A glutamate on a helix stands out in this binding site, a negative charge amid largely nonpolar and uncharged helix and strand residues. It belongs to the target, an antibiotic biosynthesis monooxygenase from Undibacterium (possibly one domain of it), and the binder was a 124-residue nanobody. Every structure and every change in binding described here was predicted by computation, and none was measured.

Target sequence: MFASGYYMTAELRIKDETRVDETLAALLKLASITRTEPGCRLFMLHQDVIDKQHLFLWEGWDNESALATHLAAPHTQTYFALDLTEVLLNVGTAALL

Starting nanobody: QVQLVESVGGLVQPGDSLRLSCAASGPTRSIRSTAWFRQVPGKEREFVSHINWRGDTNYADSVEGRFTISRDSAKRTVYLQMNTLAPEDTAAYYCAASVLSGALPDEPVVYFSWGQGTLVTVSS

Here is the predicted structure of the unmutated complex.
Amino acid sequence: MFASGYYMTAELRIKDETRVDETLAALLKLASITRTEPGCRLFMLHQDVIDKQHLFLWEGWDNESALATHLAAPHTQTYFALDLTEVLLNVGTAALL
Amino acid sequence: QVQLVESVGGLVQPGDSLRLSCAASGPTRSIRSTAWFRQVPGKEREFVSHINWRGDTNYADSVEGRFTISRDSAKRTVYLQMNTLAPEDTAAYYCAASVLSGALPDEPVVYFSWGQGTLVTVSS
């Protein structure tokens, strides 16, 4: 399953410094719903300890199809429509075992 | 941030050919596939073609046999060769990049970066 390399690491930037708390709340809501998706193995949001607008997202998926389903899901699309964050980097990786 | 820039489109006559390019810059290692979409004003974006990092391709039925998507990894550029152009091919053409190699290639929601679009007009 993991041999196909569908771990994702993303770096996000909160667009508006006055909306950091709102953005974190929206992302935590997205994360809680995303973890209930059958194909989601990991969905963790981390915040830079110095730059509070800089975030890391650590994801694990059963396969590419699970990630595609997540991208198309209503909860994901609802978050994207809020336009609260910019993706600085989004890299798919494979576990080295 | 990944940025995608389409080549200049053009005005061509029916039966002509045109090649579009999509040049990627920034952290392009995020890109596992690239697609072309097109849009006529007042209509939804329509899937045209898709190519992944392995060279696998997909085409919409309306363009299969006439259009060819290809990739030059060294130049970080994807091309759309459009042959036998007809008036119904008139549209704004957009390239788009995804972290997915093949799932849901015709769904705009799976693409994280989009070009600004380039106009192709086919008239006589």
């Amino acid at each position: 399953m993991f041999a196909s390399g569908y771990y994702m690491t993303a770096e996000l930037r909160i667009k508006d410094e006055t909306r950091v708390d709102e953005t974190l709340a929206a992302l935590l809501k997205l994360a809680s719903i995303t973890r209930t998706e059958p194909g989601c193995r990991l969905f963790m949001l981390h915040q830079d300890v110095i730059d509070k607008q800089h975030l890391f997202l650590w994801e694990g998926w059963d396969n590419e199809s699970a990630l595609a389903t997540h991208l198309a899901a209503p909860h994901t699309q609802t978050y994207f429509a809020l336009d609260l964050t910019e993706v600085l980097l989004n890299v798919g990786t494979a576990a080295l075992l | 941030q990944v940025q995608l820039v389409e080549s200049v489109g053009g005005l061509v006559q029916p039966g002509d050919s045109l090649r579009l390019s999509c040049a990627a810059s920034g952290p392009t290692r995020s890109i596992r596939s690239t697609a072309w979409f097109r849009q006529v004003p007042g209509k939804e974006r329509e899937f045209v073609s898709h190519i992944n990092w392995r060279g696998d391709t997909n085409y919409a039925d309306s363009v299969e046999g006439r259009f060819t998507i290809s990739r030059d990894s060294a130049k970080r550029t994807v091309y759309l060769q459009m042959n036998t152009l007809a008036p119904e091919d008139t549209a704004a053409y957009y390239c788009a990049a995804s972290v997915l190699s093949g799932a849901l290639p015709d769904e705009p929601v799976v693409y994280f970066s989009w070009g600004q679009g380039t106009l192709v007009t086919v008239s006589s």

Residues are numbered sequentially along each chain, not by an antibody scheme. In the starting model, the nanobody's CDR3 loop lay along the target's helical surface, from Glu64 to Gln77, while CDR1 met the strand carrying the target's Leu89 and Asn90. Each candidate was made by mutating the parent sequence, the best nanobody so far, and was compared with it.

The first candidate carried G102A, at a CDR3 glycine that only grazed the target's Glu64. The mutation was predicted to be neutral, and the parent was kept. Alanine made just as little contact. Elsewhere, the nanobody's Arg32 gained a hydrogen bond to the target's Tyr6, and its Leu104 lost contact with the target's Ala68.

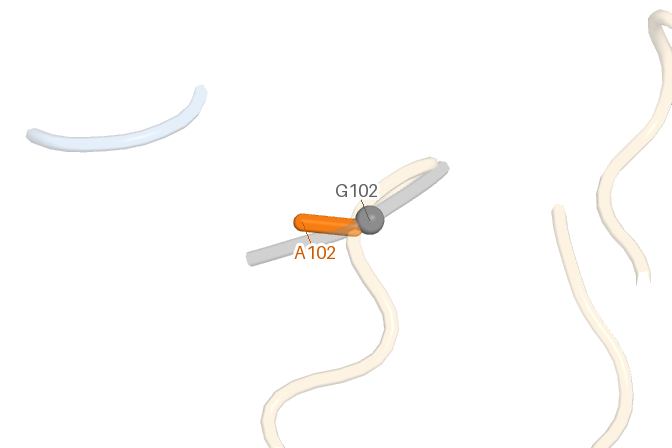
G102A in close-up, with no target residue near enough to draw; close-ups show the old side chain in gray, the new in orange and target residues in blue. Throughout, dashed lines are the polar contacts of just the one model drawn; the discussion ignores those that don't recur across predictions.

R29Q replaced a CDR1 arginine that brushed the target's Leu89 and Val91. Computed binding went down, and the mutation was dropped. The candidate could not be placed reliably on the target. Arginine's long side chain may have helped cover these nonpolar residues, but such light contacts hardly explain the result.

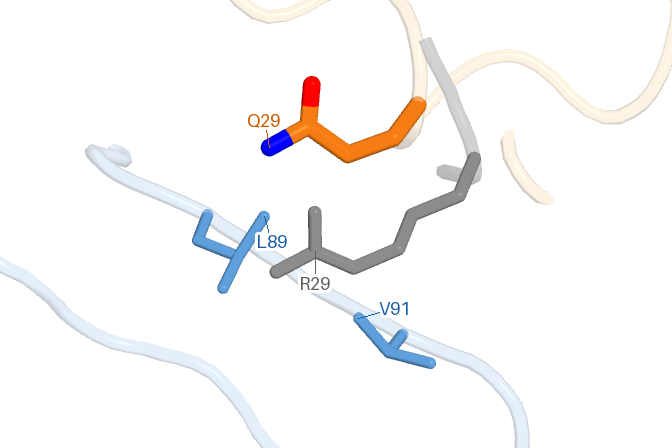
R29Q beside the target's Leu89 and Val91.

S101G and L104Q came together in CDR3. Ser101 had hydrogen-bonded to the target's Glu64 through both backbone and side chain, and Leu104 had rested on the target's Ala68. Computed binding barely moved, so the parent stayed. Gly101 kept the backbone bond and Gln104 still lay against Ala68, while Gly102 added a backbone bond to Glu64 and Val110 reached Ala68. The serine hydroxyl seemed dispensable, at least in this combination.

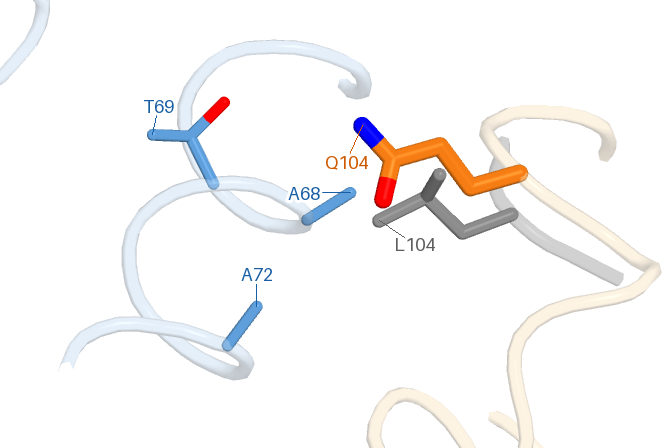
L104Q with the target's Ala68, Thr69 and Ala72.

Another candidate paired S30A with L100F. In CDR1, Ser30 had hydrogen-bonded to the backbone of the target's Asn90, and in CDR3, Leu100 had nestled against the target's Glu64, Leu67 and Ala68. The pair was expected to hurt and was set aside. No dependable model of the complex emerged. Alanine lacks the hydroxyl and phenylalanine needs more room than leucine, so either could have been responsible.

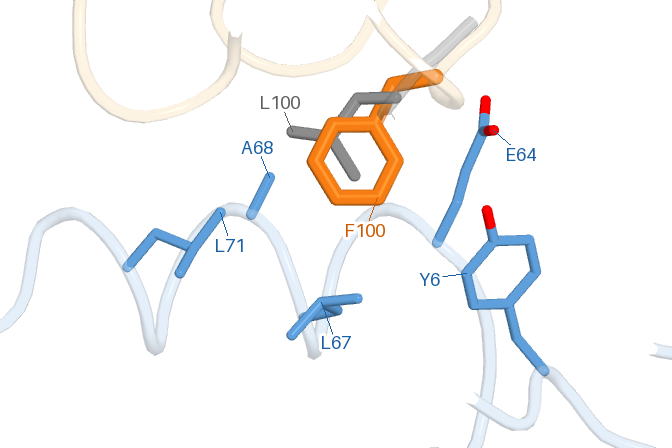
L100F among the target's Tyr6, Glu64, Leu67, Ala68 and Leu71.

D56N removed a negative charge from a CDR2 position that had no lasting contact with the target. Predicted binding stayed about level, and the parent was retained. Asparagine was also out of contact, which probably explains the indifference, although the nanobody's Arg32 again picked up a hydrogen bond to the target's Tyr6.

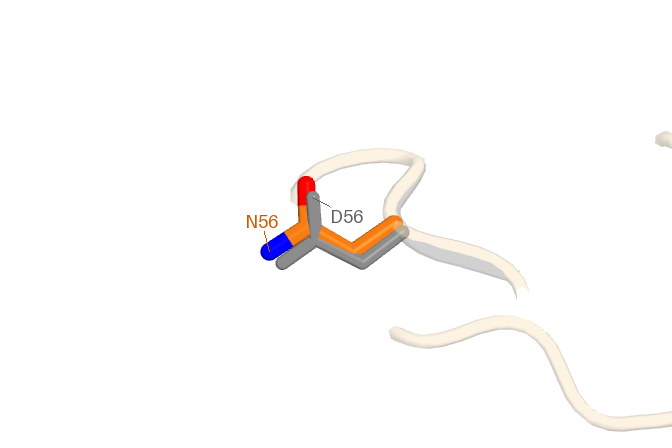
D56N, with no target residue close enough to draw.

S30D and S101A changed two hydrogen-bonding serines, the partners of the target's Asn90 backbone and Glu64, respectively. Together they were predicted to diminish binding, and neither was kept. The binding mode became uncertain. Aspartate cannot ordinarily donate a hydrogen bond as serine does, which may have mattered, but its effect could not be separated from that of Ala101.

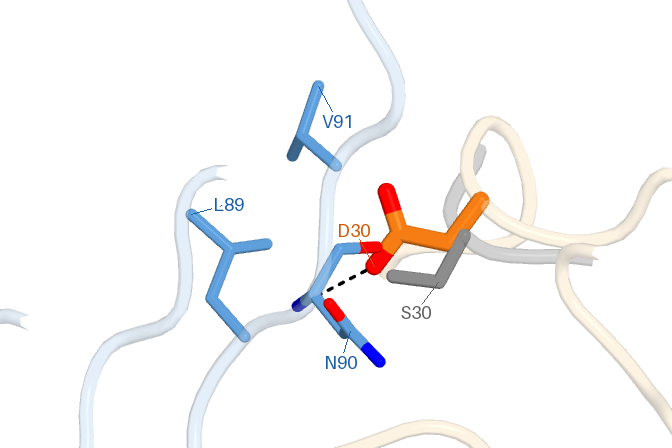
S30D near the target's Leu89, Asn90 and Val91.

S30L was combined with G102S, altering the serine bonded to the target's Asn90 and the glycine at the fringe of its Glu64. Computed binding went down, leaving the parent in place. This candidate also had no trustworthy pose. Leucine brings bulk and no hydroxyl to a polar contact, a plausible cost, though Ser102 may have contributed.

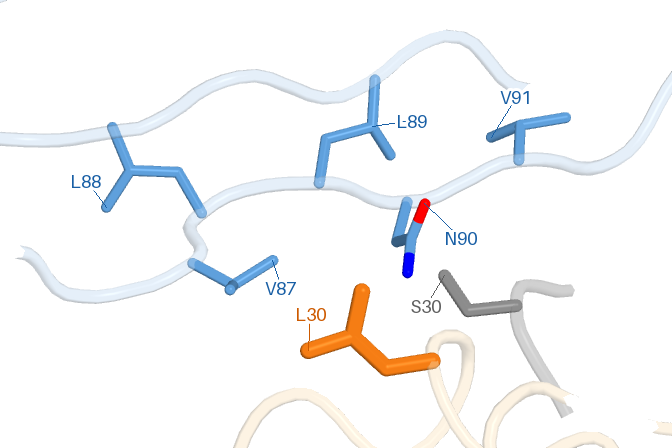
S30L alongside the target's strand from Val87 to Val91.

S30T and L100N altered the hydrogen-bond partner of the target's Asn90 and the leucine lying on its Glu64, Leu67 and Ala68. The combination was predicted to be deleterious and was discarded. Its position on the target was unresolved. Threonine retains a hydroxyl but adds a branch, while asparagine puts a polar amide on a mostly nonpolar patch, and either might have fitted poorly.

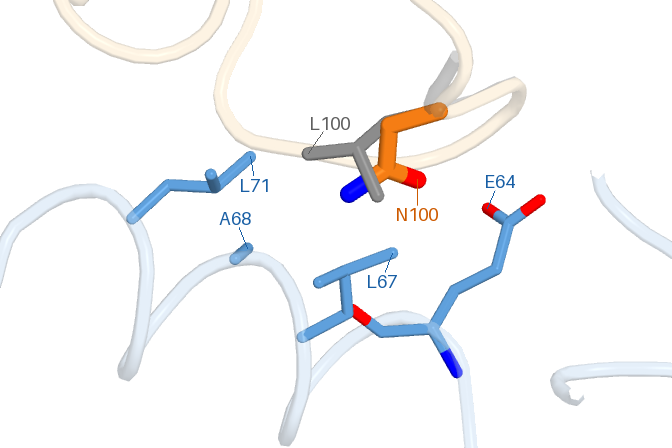
L100N laid onto the parent's pose, with the target's Glu64, Leu67, Ala68 and Leu71.

R32Y exchanged the CDR1 arginine that formed a salt bridge with the target's Glu64. Computed binding went up, and this candidate became the parent sequence. Tyr32 hydrogen-bonded to the backbone of the target's Gly92, and the nanobody's Gly102 gained a backbone bond to Glu64. Salt bridges pay a price for shedding water, and this one was apparently worth less than an anchor on the strand plus another bond from CDR3 to the glutamate.

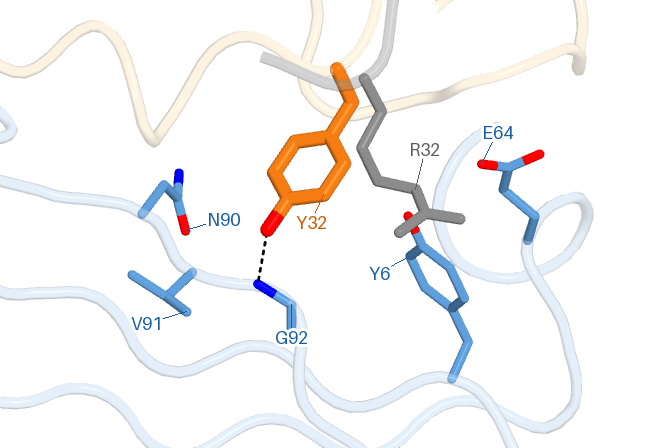
R32Y with the target's Tyr6, Glu64, Asn90, Val91 and Gly92.

A103V enlarged a CDR3 alanine that sat against the target's Glu64. This was predicted to diminish binding sharply, and it was not adopted. No convincing pose remained. Valine branches right beside the backbone, so it may have crowded the helix or distorted the loop around the glutamate.

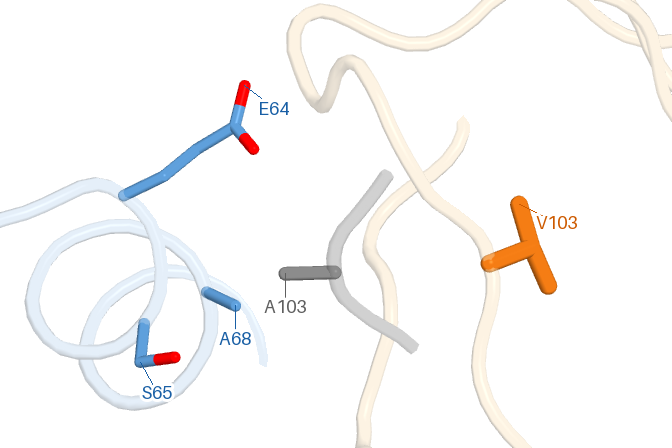
A103V laid onto the parent's pose, with the target's Glu64, Ser65 and Ala68.

G102Y and V109H were tried together in CDR3. Gly102 had offered its backbone to the target's Glu64, and Val109 had leaned on the target's Ala72 and Gln77. The pair was predicted to boost binding, and both joined Tyr32 in the parent sequence. Each new residue preserved its predecessor's contacts. The nanobody's Ala103 gained a backbone bond to Glu64, while Ser101 lost its side-chain bond. The loop may have settled better around the glutamate, but neither mutation could be credited individually.

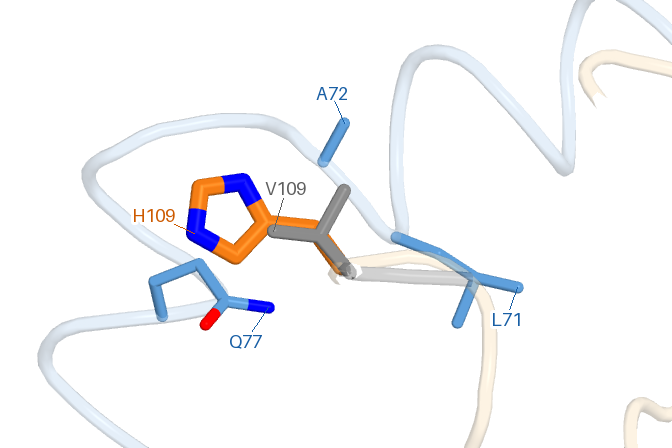
V109H with the target's Leu71, Ala72 and Gln77.

D56N was then made in this parent, where Asp56 still lay clear of the target. It was predicted to be neutral and was not retained. Asn56 found no steady partner either.

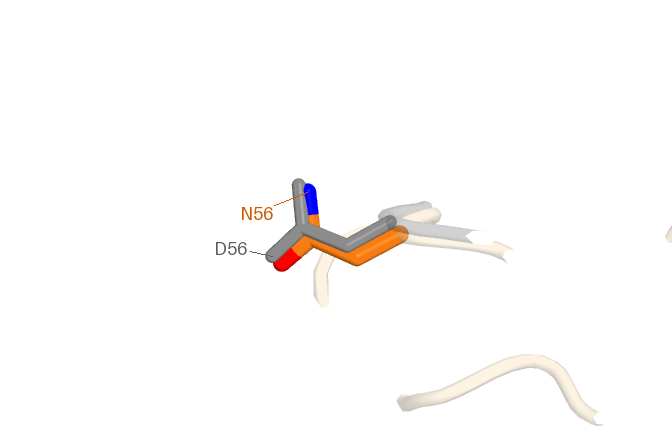
D56N in close-up, with no target residue within drawing range.

A103V was next paired with H109L. Ala103 had bonded through its backbone to the target's Glu64, and His109 had packed against the target's Ala72 and Gln77. Computed binding went down steeply, so the parent stood. Leu109 kept that packing and added a backbone hydrogen bond to Gln77, but Val103 lost steady contact, and neighboring Tyr102 lost its bond to Glu64. Since A103V alone had already been costly, valine was the likelier cause.

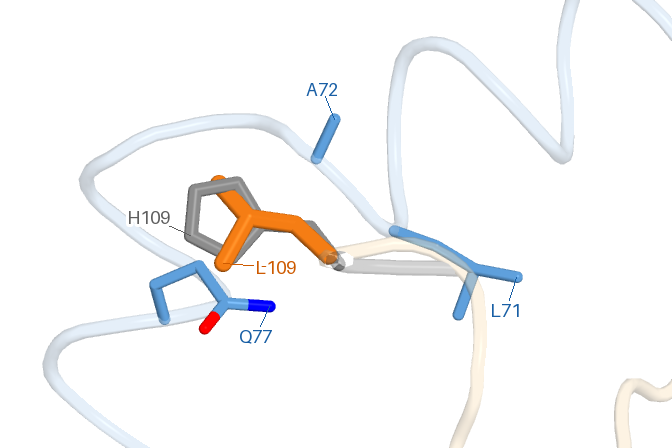
H109L beside the target's Leu71, Ala72 and Gln77.

R54E reversed the charge of a CDR2 residue that had no regular contact with the target. It was expected neither to help nor to hurt, and the parent was unchanged. Glu54 stayed off the interface too, suggesting that charge mattered little there.

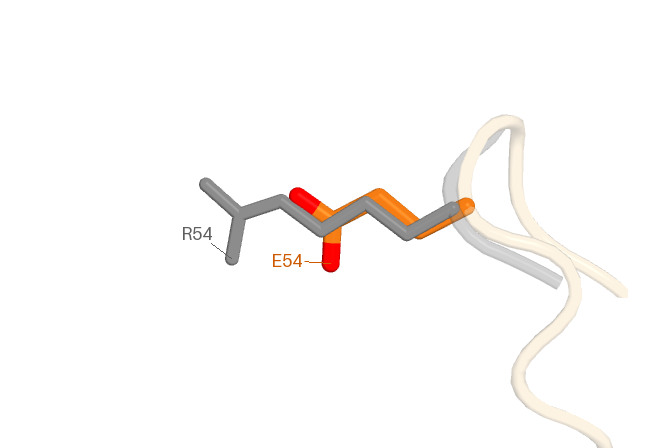
R54E, with no target residue near enough to show.

Y32W and Y102D replaced two tyrosines, one bonded to the backbone of the target's Gly92 and the other, through its own backbone, to the target's Glu64. The pair was predicted to be strongly deleterious and was rejected. Trp32 packed against the target's Tyr6 without the Gly92 bond. Asp102 kept its backbone bond but brought a negative charge close to Glu64. The nanobody's Arg29 and Leu100 lost packing on the target's Leu89 and Leu71, respectively, and new contacts from His109 to Gln77 and Val110 to Ala68 did not compensate. The missing hydroxyl and charge repulsion were both plausible causes.

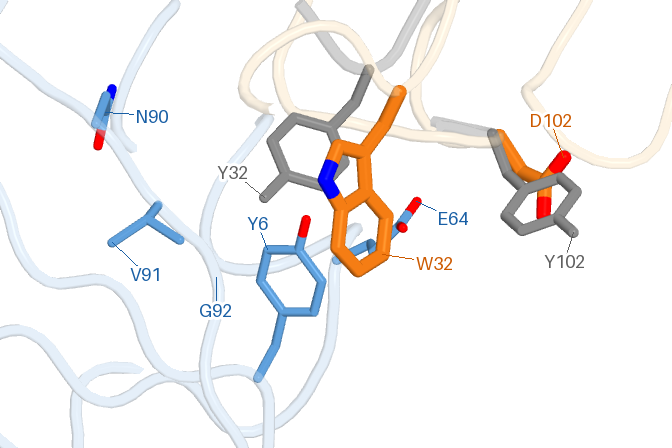
Y32W and Y102D with the target's Tyr6, Glu64, Asn90, Val91 and Gly92.

D56N and H109L combined a change at the noncontacting CDR2 aspartate with one at the histidine resting on the target's Ala72 and Gln77. This candidate was predicted to be beneficial and became the parent sequence. Asn56 remained away from the target, while Leu109 packed on both residues and made a backbone hydrogen bond to Gln77. Because D56N alone had been neutral in the same parent, leucine probably supplied the gain, its flexible, nonpolar side chain perhaps fitting this patch better than histidine's ring.

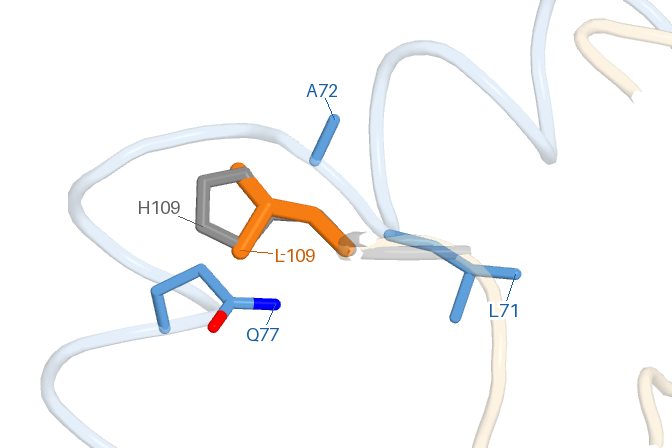
H109L against the target's Leu71, Ala72 and Gln77.

L100F was made on its own, at a leucine now touching the target's Glu64, Leu67, Ala68 and Leu71. It was expected to hurt badly, and leucine stayed. The complex could no longer be modelled with confidence. A rigid aromatic ring was probably the wrong size or shape for this space, which may also explain the earlier result with S30A and L100F.

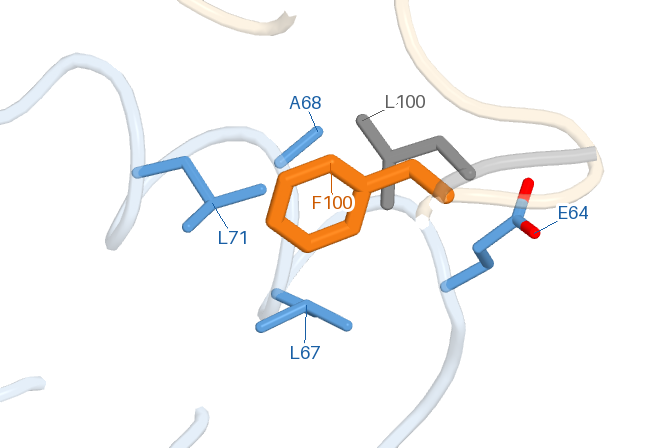
L100F laid onto the parent's pose, among the target's Glu64, Leu67, Ala68 and Leu71.

The best design differed from the start by R32Y, D56N, G102Y and V109L. It was predicted to bind far better, although confidence in its modelled interface was only moderate.

Final nanobody: QVQLVESVGGLVQPGDSLRLSCAASGPTRSIYSTAWFRQVPGKEREFVSHINWRGNTNYADSVEGRFTISRDSAKRTVYLQMNTLAPEDTAAYYCAASVLSYALPDEPLVYFSWGQGTLVTVSS

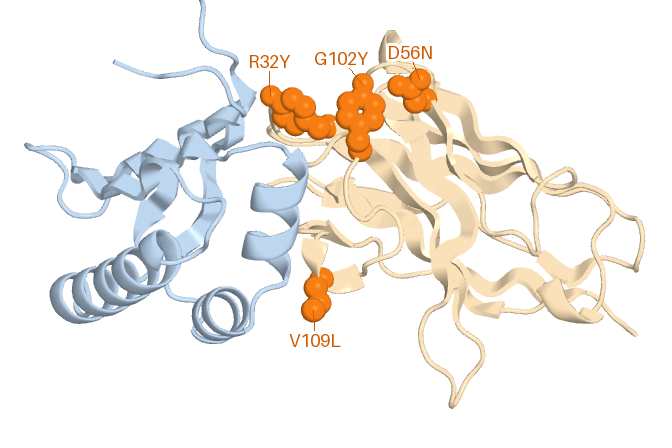
The final complex, with the target in pale blue, the nanobody in pale orange and side chains that differ from the start as orange spheres.

The predictions favored a binder that surrounded the target's Glu64 with backbone hydrogen bonds, from positions 101 to 103, and did not require a salt bridge to it. Position 103 suited a small alanine, while 102 accommodated tyrosine. Along the helices, they favored aliphatic side chains: Leu100 on the target's Leu67, Ala68 and Leu71, and Leu109 on its Ala72 and Gln77, supported by the nanobody's Leu104 and Val110.

On the strand side, the favored design used Tyr32 and Ser30 to hydrogen-bond to the backbone of the target's Gly92 and Asn90, with Arg29 on the target's Leu89 and Val99 on its Met8 and Asn90. CDR2 positions 54 and 56 appeared to matter little. The predictions argued most clearly against valine at 103, phenylalanine at 100 and glutamine at 29. On the less certain evidence of paired mutations, they also discouraged replacing Ser30, putting asparagine at 100 or tryptophan at 32, and placing a negative charge beside the target's Glu64.